Engineer: A phenylalanine on one of the target's strands sits against both CDR2 and CDR3 of our starting nanobody. The target is a DUF3127 domain-containing protein from Deinococcales, possibly just one domain of it.

Target sequence: MFGLFGRKKTAANPYVKQEDSQTFRVRVRTLRHGDVVEFRFTKAAHIGVDEGGGYLFRKPVVSSEHFDRGELVVRFDARYNVTATEGEGVEFIPVSEWV

Starting nanobody: QVQLVESGGGLVQAGGSLRLSCAVSGRTFSINFAGWFRQAPGKEREFVATILLRKDKALYADSVKGRFTISRDTAKNMVFLQMNSLKIEDTALYYCAVGLSRPENVPLDDFDYDYWGQGTQVTVSS

Structure prediction before any mutation:
């Protein structure tokens, strides 16, 4: 009986932090120079409809430090559970590694 | 508060040049980047150029790279857009904008900018 009650939200994606009901954060590292870039985005302002009834967030990346270019996509199902994180020219940083 | 006033727009023939100015006033010490956007009739407002003030580095939209130059005069709180080799497709209302955050990503979207001018019209004729 103990233990099982504390795991209800363990399906959270390791790369996407949800701060409240509307707000998400990601961090990526550019592949060329290793620049770290954080993005904050919301359901209403930034997330669009994806094929298959889900949602997506697409963001071009140009790091301010070295102007490294890339693109990130975060995909969600209809309940806003993260189903994929995709990077071109960048890699997602696990939330457990954010300092 | 920060206020921006653009000037220098007008009518110019294709192949010609114009220099837009943006006078920035108010609490200017908190500004970290400045940019230019443009909006043609019936189109969405689009990114033209930005300059990161701390790094003194600029980024341009592909459609204007090599023809347009963004610059600033910190002593006068001015931002400029030198537009050379103008094309009919450059006809638009041009907006100056500034942002207060320290950006980790180069600010390419109008949502990244905190204060906006009223715009100055540039019309390029053949």
């Amino acid at each position: 009986m103990f233990g099982l009650f504390g795991r209800k939200k363990t399906a959270a994606n390791p790369y996407v932090k949800q701060e409240d009901s509307q707000t998400f954060r990601v961090r990526v590292r550019t592949l060329r120079h290793g620049d770290v870039v954080e993005f904050r985005f919301t359901k209403a302002a930034h997330i669009g409809v994806d094929e298959g009834g889900g949602y997506l967030f697409r963001k071009p990346v140009v790091s301010s430090e070295h102007f490294d270019r890339g693109e990130l996509v975060v995909r969600f199902d209809a309940r806003y559970n993260v189903t994929a994180t995709e990077g071109e020219g960048v890699e997602f940083i696990p939330v457990s590694e954010w300092v | 508060q920060v206020q921006l006033v653009e000037s220098g727009g007008g009518l110019v023939q294709a192949g010609g040049s114009l220099r837009l100015s943006c006078a920035v006033s108010g609490r200017t010490f908190s500004i970290n980047f400045a940019g230019w956007f443009r909006q043609a009739p019936g189109k969405e407002r689009e990114f033209v150029a930005t300059i990161l003030l701390r790094k003194d580095k600029a980024l341009y939209a592909d459609s204007v790279k090599g023809r347009f130059t963004i610059s600033r005069d910190t002593a006068k709180n001015m931002v400029f857009l030198q537009m050379n080799s103008l094309k009919i497709e450059d006809t638009a209302l041009y907006y100056c904008a500034v942002g207060l955050s320290r950006p980790e990503n180069v600010p390419l979207d109008d949502f990244d900018y905190d204060y906006w001018g009223q715009g100055t019209q540039v019309t390029v004729s053949s």

Analyst: That is the target's F67. Numbering runs sequentially along each chain, with no antibody scheme. The structures and binding changes here are all computed, not measured.

Engineer: The first step pairs the CDR3 replacements E104Y and N105V. E104 touches the target's V37 and hydrogen-bonds to its S64 and E38 backbone. N105 touches the target's V37 and F39 and bonds to its V62 backbone. Help, hindrance or neither?

Analyst: A large predicted hindrance, so neither is kept. No reliable binding geometry emerges, and the blame can't be divided between them.

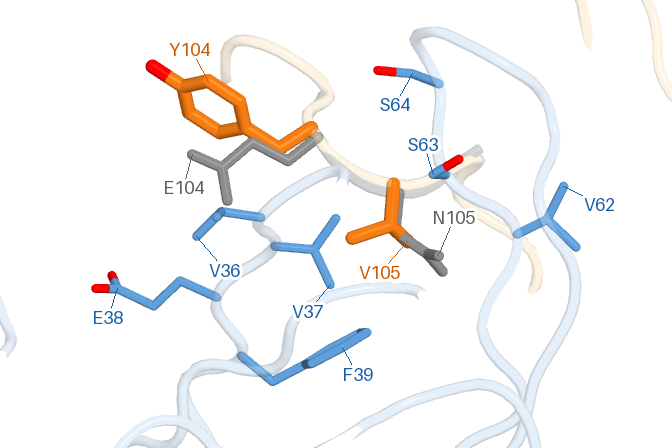
E104Y and N105V near target V37, E38, F39 and S64, with old side chains gray, new ones orange and target residues blue. Throughout, dashed lines are the polar contacts of just the one model drawn; the discussion ignores those that don't recur across predictions.

Engineer: Claim: N105M alone, replacing that same asparagine, binds better than the working design. Agree?

Analyst: Disagree; it is predicted to bind worse. Methionine touches the target's F39 and K59 but loses V37 and the V62 hydrogen bond. A flexible, greasy chain apparently doesn't repay those losses.

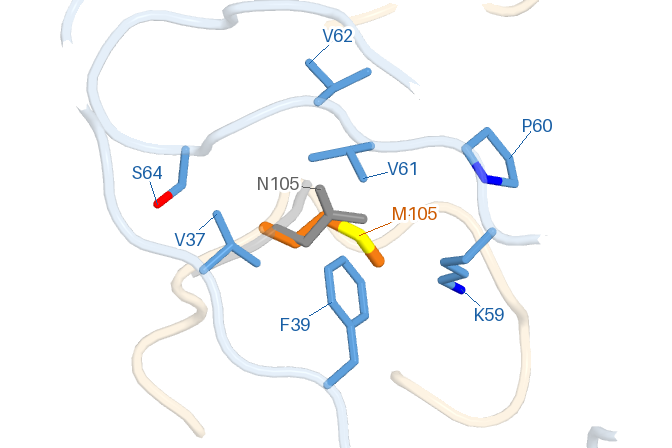
N105M near target V37, F39, K59 and V62.

Engineer: True or false: N105Y, at the same spot beside the target's V37 and F39, raises affinity.

Analyst: True, predicted affinity rises, and this becomes the working design. Tyrosine gives up the V62 bond but covers the target's V37, F39 and K59, and the binder's D112 gains a salt bridge to K59. A broad ring probably suits this hydrophobic strand surface.

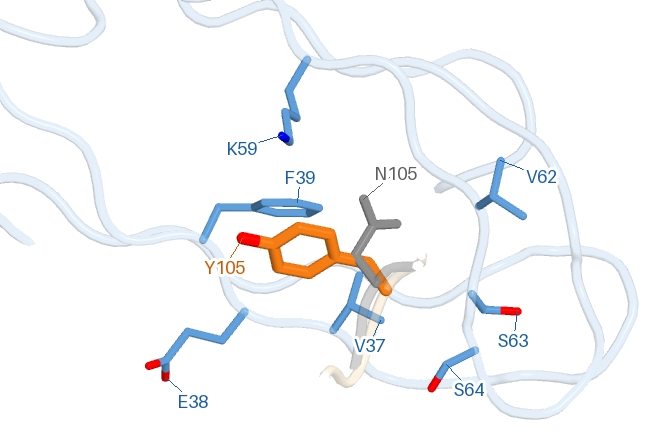
N105Y near target V37, F39 and K59.

Engineer: Next come A58G and Y105S. A58, in CDR2, only grazes the target's F67, while Y105 has the contacts you just described. Does binding go down?

Analyst: Yes, predicted binding falls, and both are dropped. Glycine still grazes F67. Serine touches F39 and restores the V62 bond, but loses V37 and K59. The missing ring is a plausible cause, though glycine may also loosen CDR2.

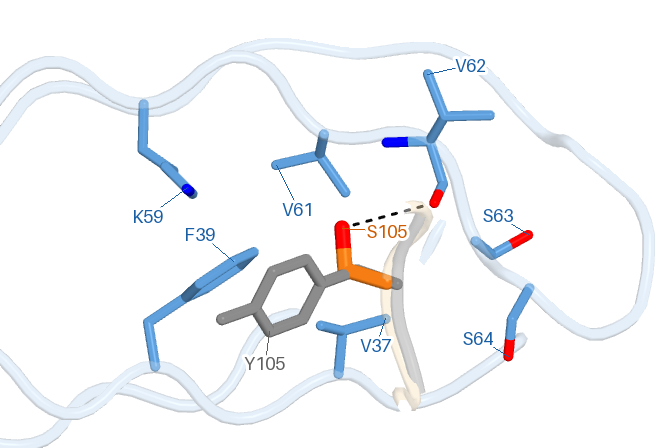
Y105S near target V37, F39, K59 and V62.

Engineer: What happens with Y105I, swapping the ring over the target's V37 and F39 for a branched hydrophobe?

Analyst: Predicted binding drops sharply, with no trustworthy placement of the nanobody. Hydrophobicity alone seems insufficient. Branching next to the backbone may fit this part of the loop badly.

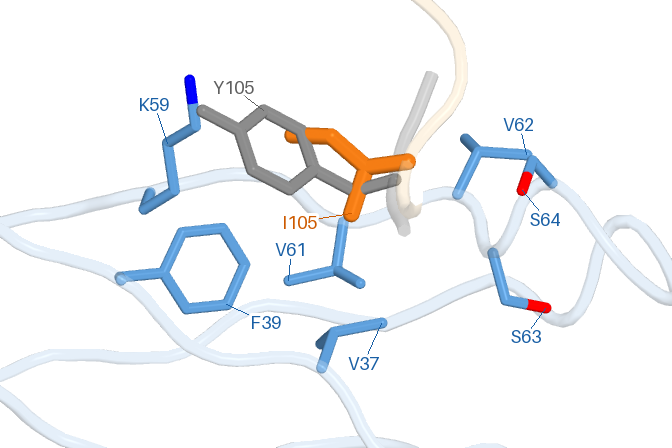
Y105I near target V37, F39 and V62.

Engineer: The binder's F111, in CDR3, rests against H46 on a target helix. Rank F111Y against the working design.

Analyst: The variant is predicted stronger and is carried forward. It keeps H46 and also reaches the target's K59. The added hydroxyl may suit the polar surroundings of a lysine.

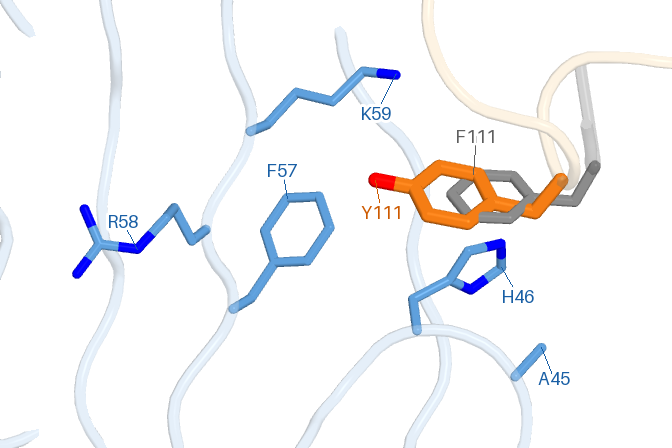
F111Y near target H46 and K59.

Engineer: The binder's L59, in CDR2, contacts the target's V62 and F67, and its D109 forms a salt bridge with the target's K59. Your verdict on L59I with D109M?

Analyst: A predicted hindrance, so we keep neither. Isoleucine only brushes F67, and methionine trades the salt bridge for contact with the target's P60. The binder's K65 also nears the target's R69, a like charge. The lost charge pair could matter, but this step doesn't isolate it.

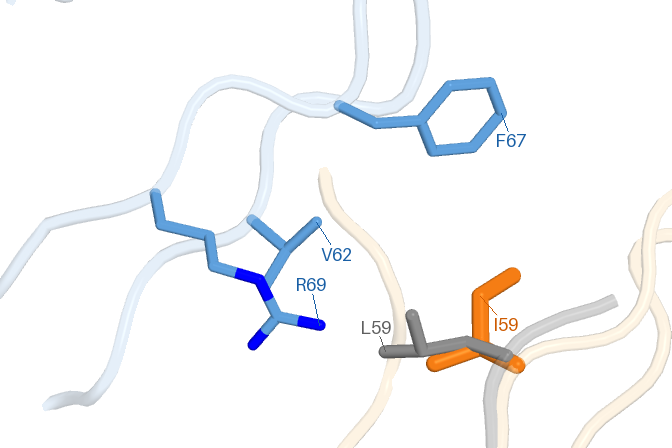
L59I near target V62, F67 and R69.

Engineer: Claim: G99L with E104T binds better. G99, in CDR3, has no lasting target contact, and E104 engages the target's V37, E38 and S64.

Analyst: Agree, it is predicted to bind far better, and both join the working design. L99 makes no lasting contact either, and T104 retains the glutamate's contacts. The binder's Y111 gains a hydrogen bond to the target's K59, and its K55 one to the E65 backbone, while Y105 leaves K59.

These shifts don't readily explain so large a gain. Leucine may steady the loop, or threonine may bond to E38 without bringing a negative charge near it. Neither can be credited alone.

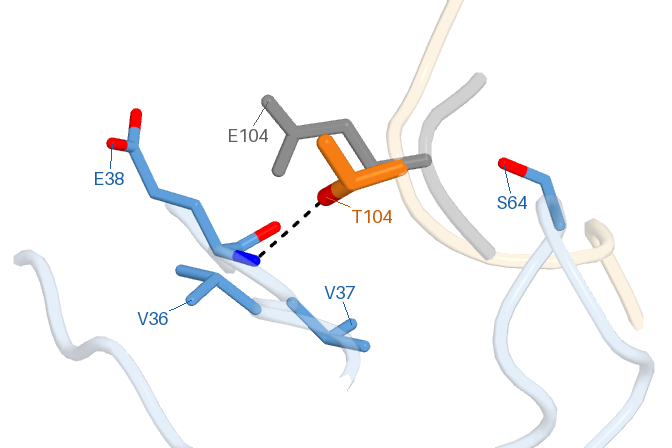
E104T near target V37, E38 and S64.

Engineer: L108, in CDR3, leans on the target's P60. True or false: L108Y boosts affinity.

Analyst: False; predicted affinity stays level, and leucine remains. Tyrosine keeps the P60 contact and bonds to its backbone, but the binder's D112 loses its salt bridge to the target's K59. The two may cancel.

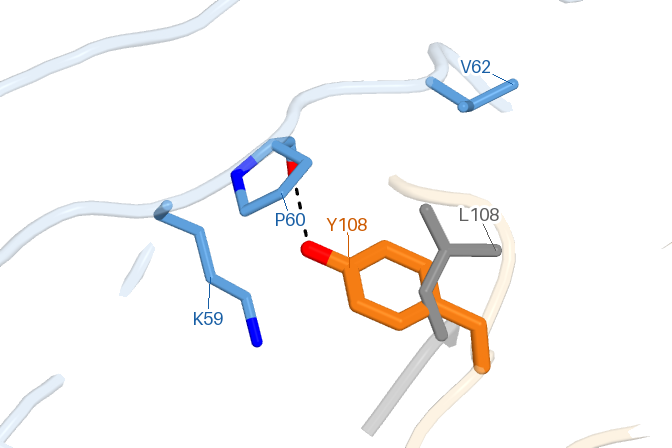
L108Y near target K59, P60 and V62.

Engineer: L52, in CDR2, sits against the target's F67. Does binding go down after L52I?

Analyst: Yes, it is expected to weaken, so L52 stays. Isoleucine still meets F67, but the binder's K55 loses its salt bridge to the target's E65, and Y111 its hydrogen bond to K59. The altered branching perhaps nudges the whole fit.

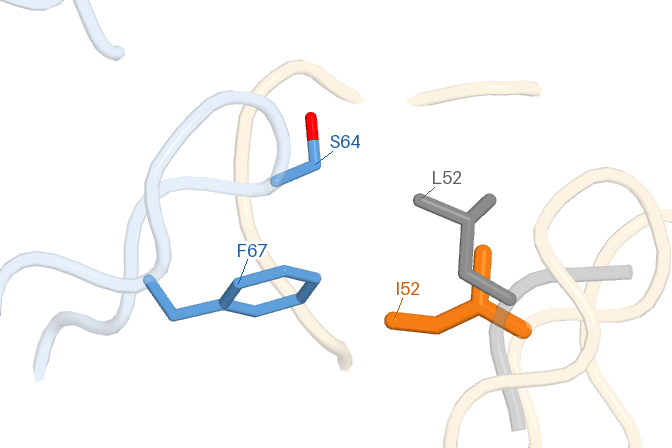
L52I near target S64 and F67.

Engineer: D112, in CDR3, pairs with the target's K59. What happens with D112R?

Analyst: Predicted binding declines, and it is set aside. The salt bridge disappears, and arginine only skims the target's F39 and R40. A positive charge is probably unwelcome near K59 and R40.

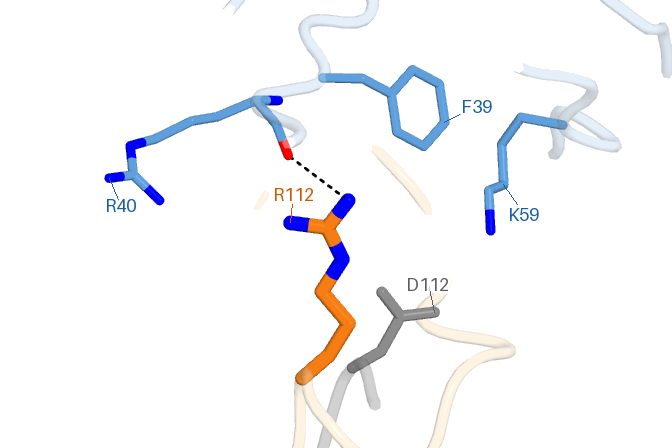
D112R near target F39, R40 and K59.

Engineer: The binder's T104 touches the target's V37 and bonds to S64 and the E38 backbone. Rank T104I against the working design.

Analyst: The working design is predicted far stronger. Isoleucine touches V37 and E38 and keeps the backbone bonds to S64, but cannot hydrogen-bond to E38 through its side chain. Y111 also loses its bond to the target's K59. Threonine and glutamate both make that E38 bond, suggesting a polar group is needed.

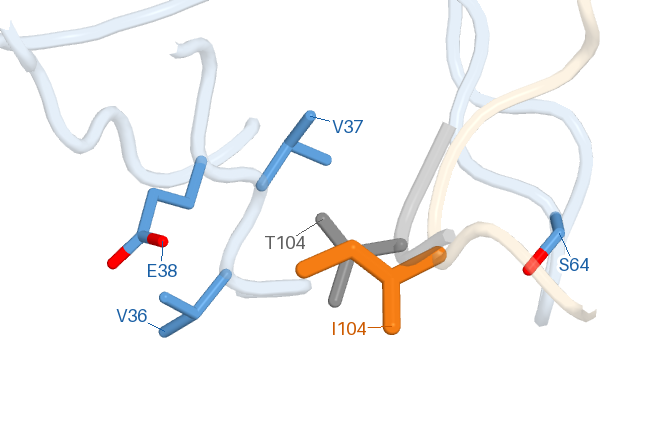
T104I near target V37, E38 and S64.

Engineer: Your verdict on D112E, lengthening the acid paired with the target's K59?

Analyst: Neither help nor hindrance in the prediction, so aspartate stays. Glutamate keeps the salt bridge, which suggests charge matters more than length here.

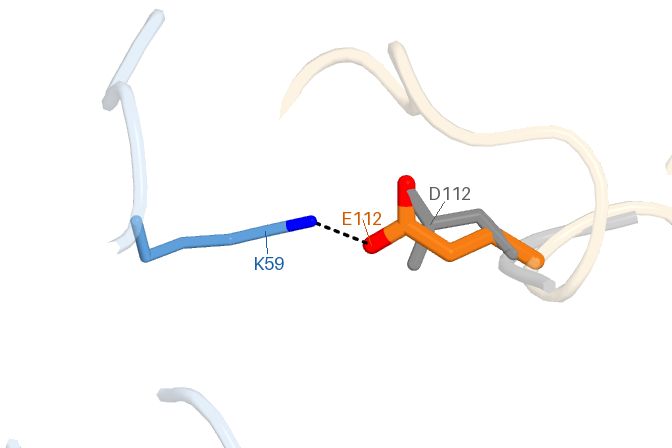
D112E beside target K59.

Engineer: Claim: L59E, replacing the binder's leucine against the target's V62 and F67, binds better.

Analyst: Disagree; it is predicted about equal and isn't adopted. Glutamate exchanges those hydrophobic contacts for a salt bridge with the target's R69, apparently an even trade.

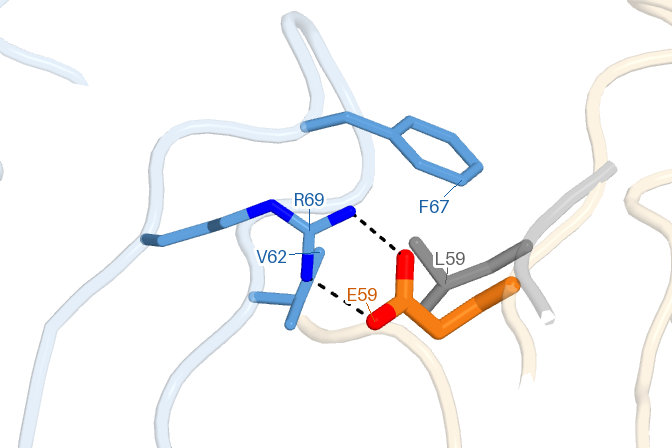
L59E near target V62, F67 and R69.

Engineer: The binder's Y105 now covers the target's V37 and F39. True or false: reverting it with Y105N raises affinity.

Analyst: False; computed affinity falls, and tyrosine stays. Asparagine holds only F39, without its original V62 bond. The ring's wider coverage seems to count in this setting too.

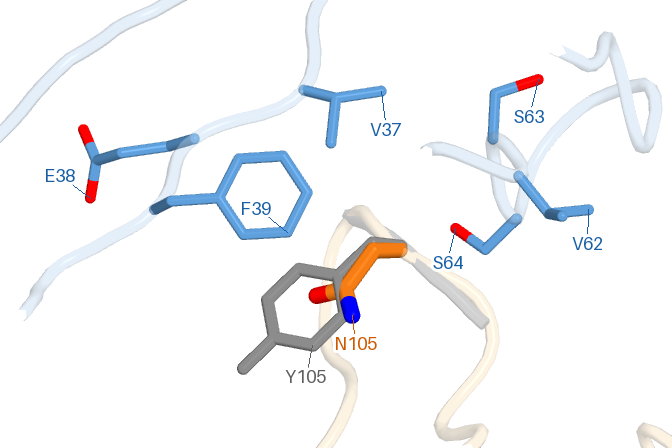
Y105N near target V37, F39 and V62.

Engineer: Now Y105T with Y111T. Y105 lies over the target's V37 and F39, while Y111 touches its H46 and bonds to K59. Does binding go down?

Analyst: Yes, steeply in the prediction, and both are discarded. T105 still touches V37 and F39, but T111 has no persistent contact. The binder's T104 also leaves V37, and D112 loses its salt bridge. Either replacement could be responsible, though threonine branches next to the backbone, like the valine and isoleucine tried at 105.

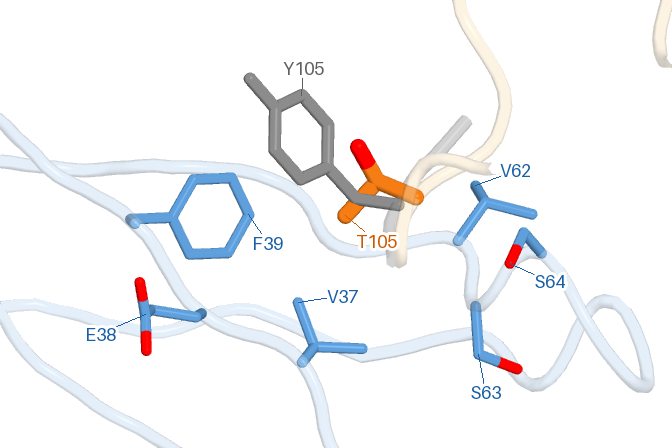
Y105T near target V37, F39 and V62.

Engineer: What happens with L59E plus Y111S? The leucine meets the target's V62 and F67, and the tyrosine its H46 and K59.

Analyst: Predicted binding stays put, and so does the working design. E59 pairs with the target's R69, this time keeping V62 and F67. S111 makes no lasting contact, and D112 loses its salt bridge. The glutamate may compensate, or the ring at 111 may be dispensable. That makes position 105 the likelier culprit in the previous step.

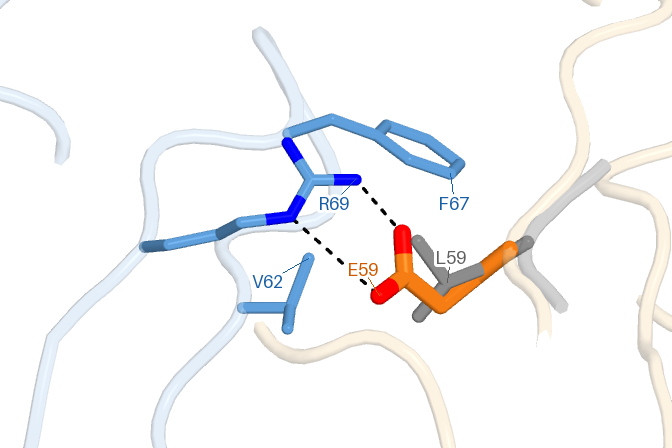
L59E near target V62, F67 and R69.

Engineer: Rank L59S, shrinking that leucine beside the target's V62 and F67, against the working design.

Analyst: They look equivalent in the prediction, and leucine is retained. Serine keeps F67 and loses V62 at no evident cost, so this position appears tolerant.

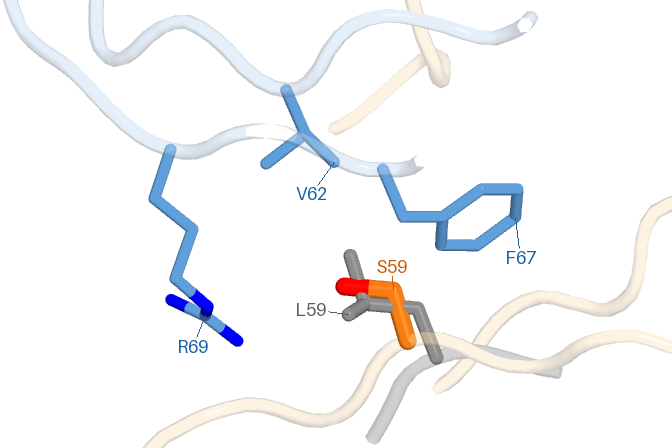
L59S near target V62, F67 and R69.

Engineer: Which design comes out best overall?

Analyst: The one carrying G99L, E104T, N105Y and F111Y. It is predicted to bind far better than the start, with a confidently modelled interface.

Final nanobody: QVQLVESGGGLVQAGGSLRLSCAVSGRTFSINFAGWFRQAPGKEREFVATILLRKDKALYADSVKGRFTISRDTAKNMVFLQMNSLKIEDTALYYCAVLLSRPTYVPLDDYDYDYWGQGTQVTVSS

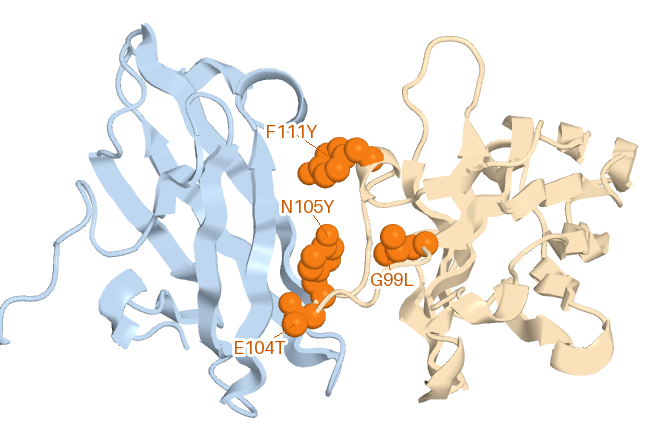
The whole final complex, with the target pale blue, the binder pale orange and side chains that differ from the start as orange spheres.

Engineer: So what does this target want from a binder?

Analyst: The predictions favor a CDR3 whose positions 103, 104 and 106 make backbone hydrogen bonds with the target's S64 and V62. At 104 they favor a polar side chain that bonds to the target's E38 backbone, best seen as threonine accompanied by L99. At 105 they favor tyrosine over the target's V37 and F39.

The target's K59 is best met by acids and a hydroxyl: D109, either acid at 112, and Y111, although the need for that ring is less certain. The target's F67 is covered by the binder's L52, K57, L59 and V106, with K55 pairing with the target's E65 nearby. Binder positions 59 and 108 allow some variety.

The predictions argue against isoleucine at 52 or 104, small, flexible or branched substitutes for the ring at 105, and a positive charge at 112.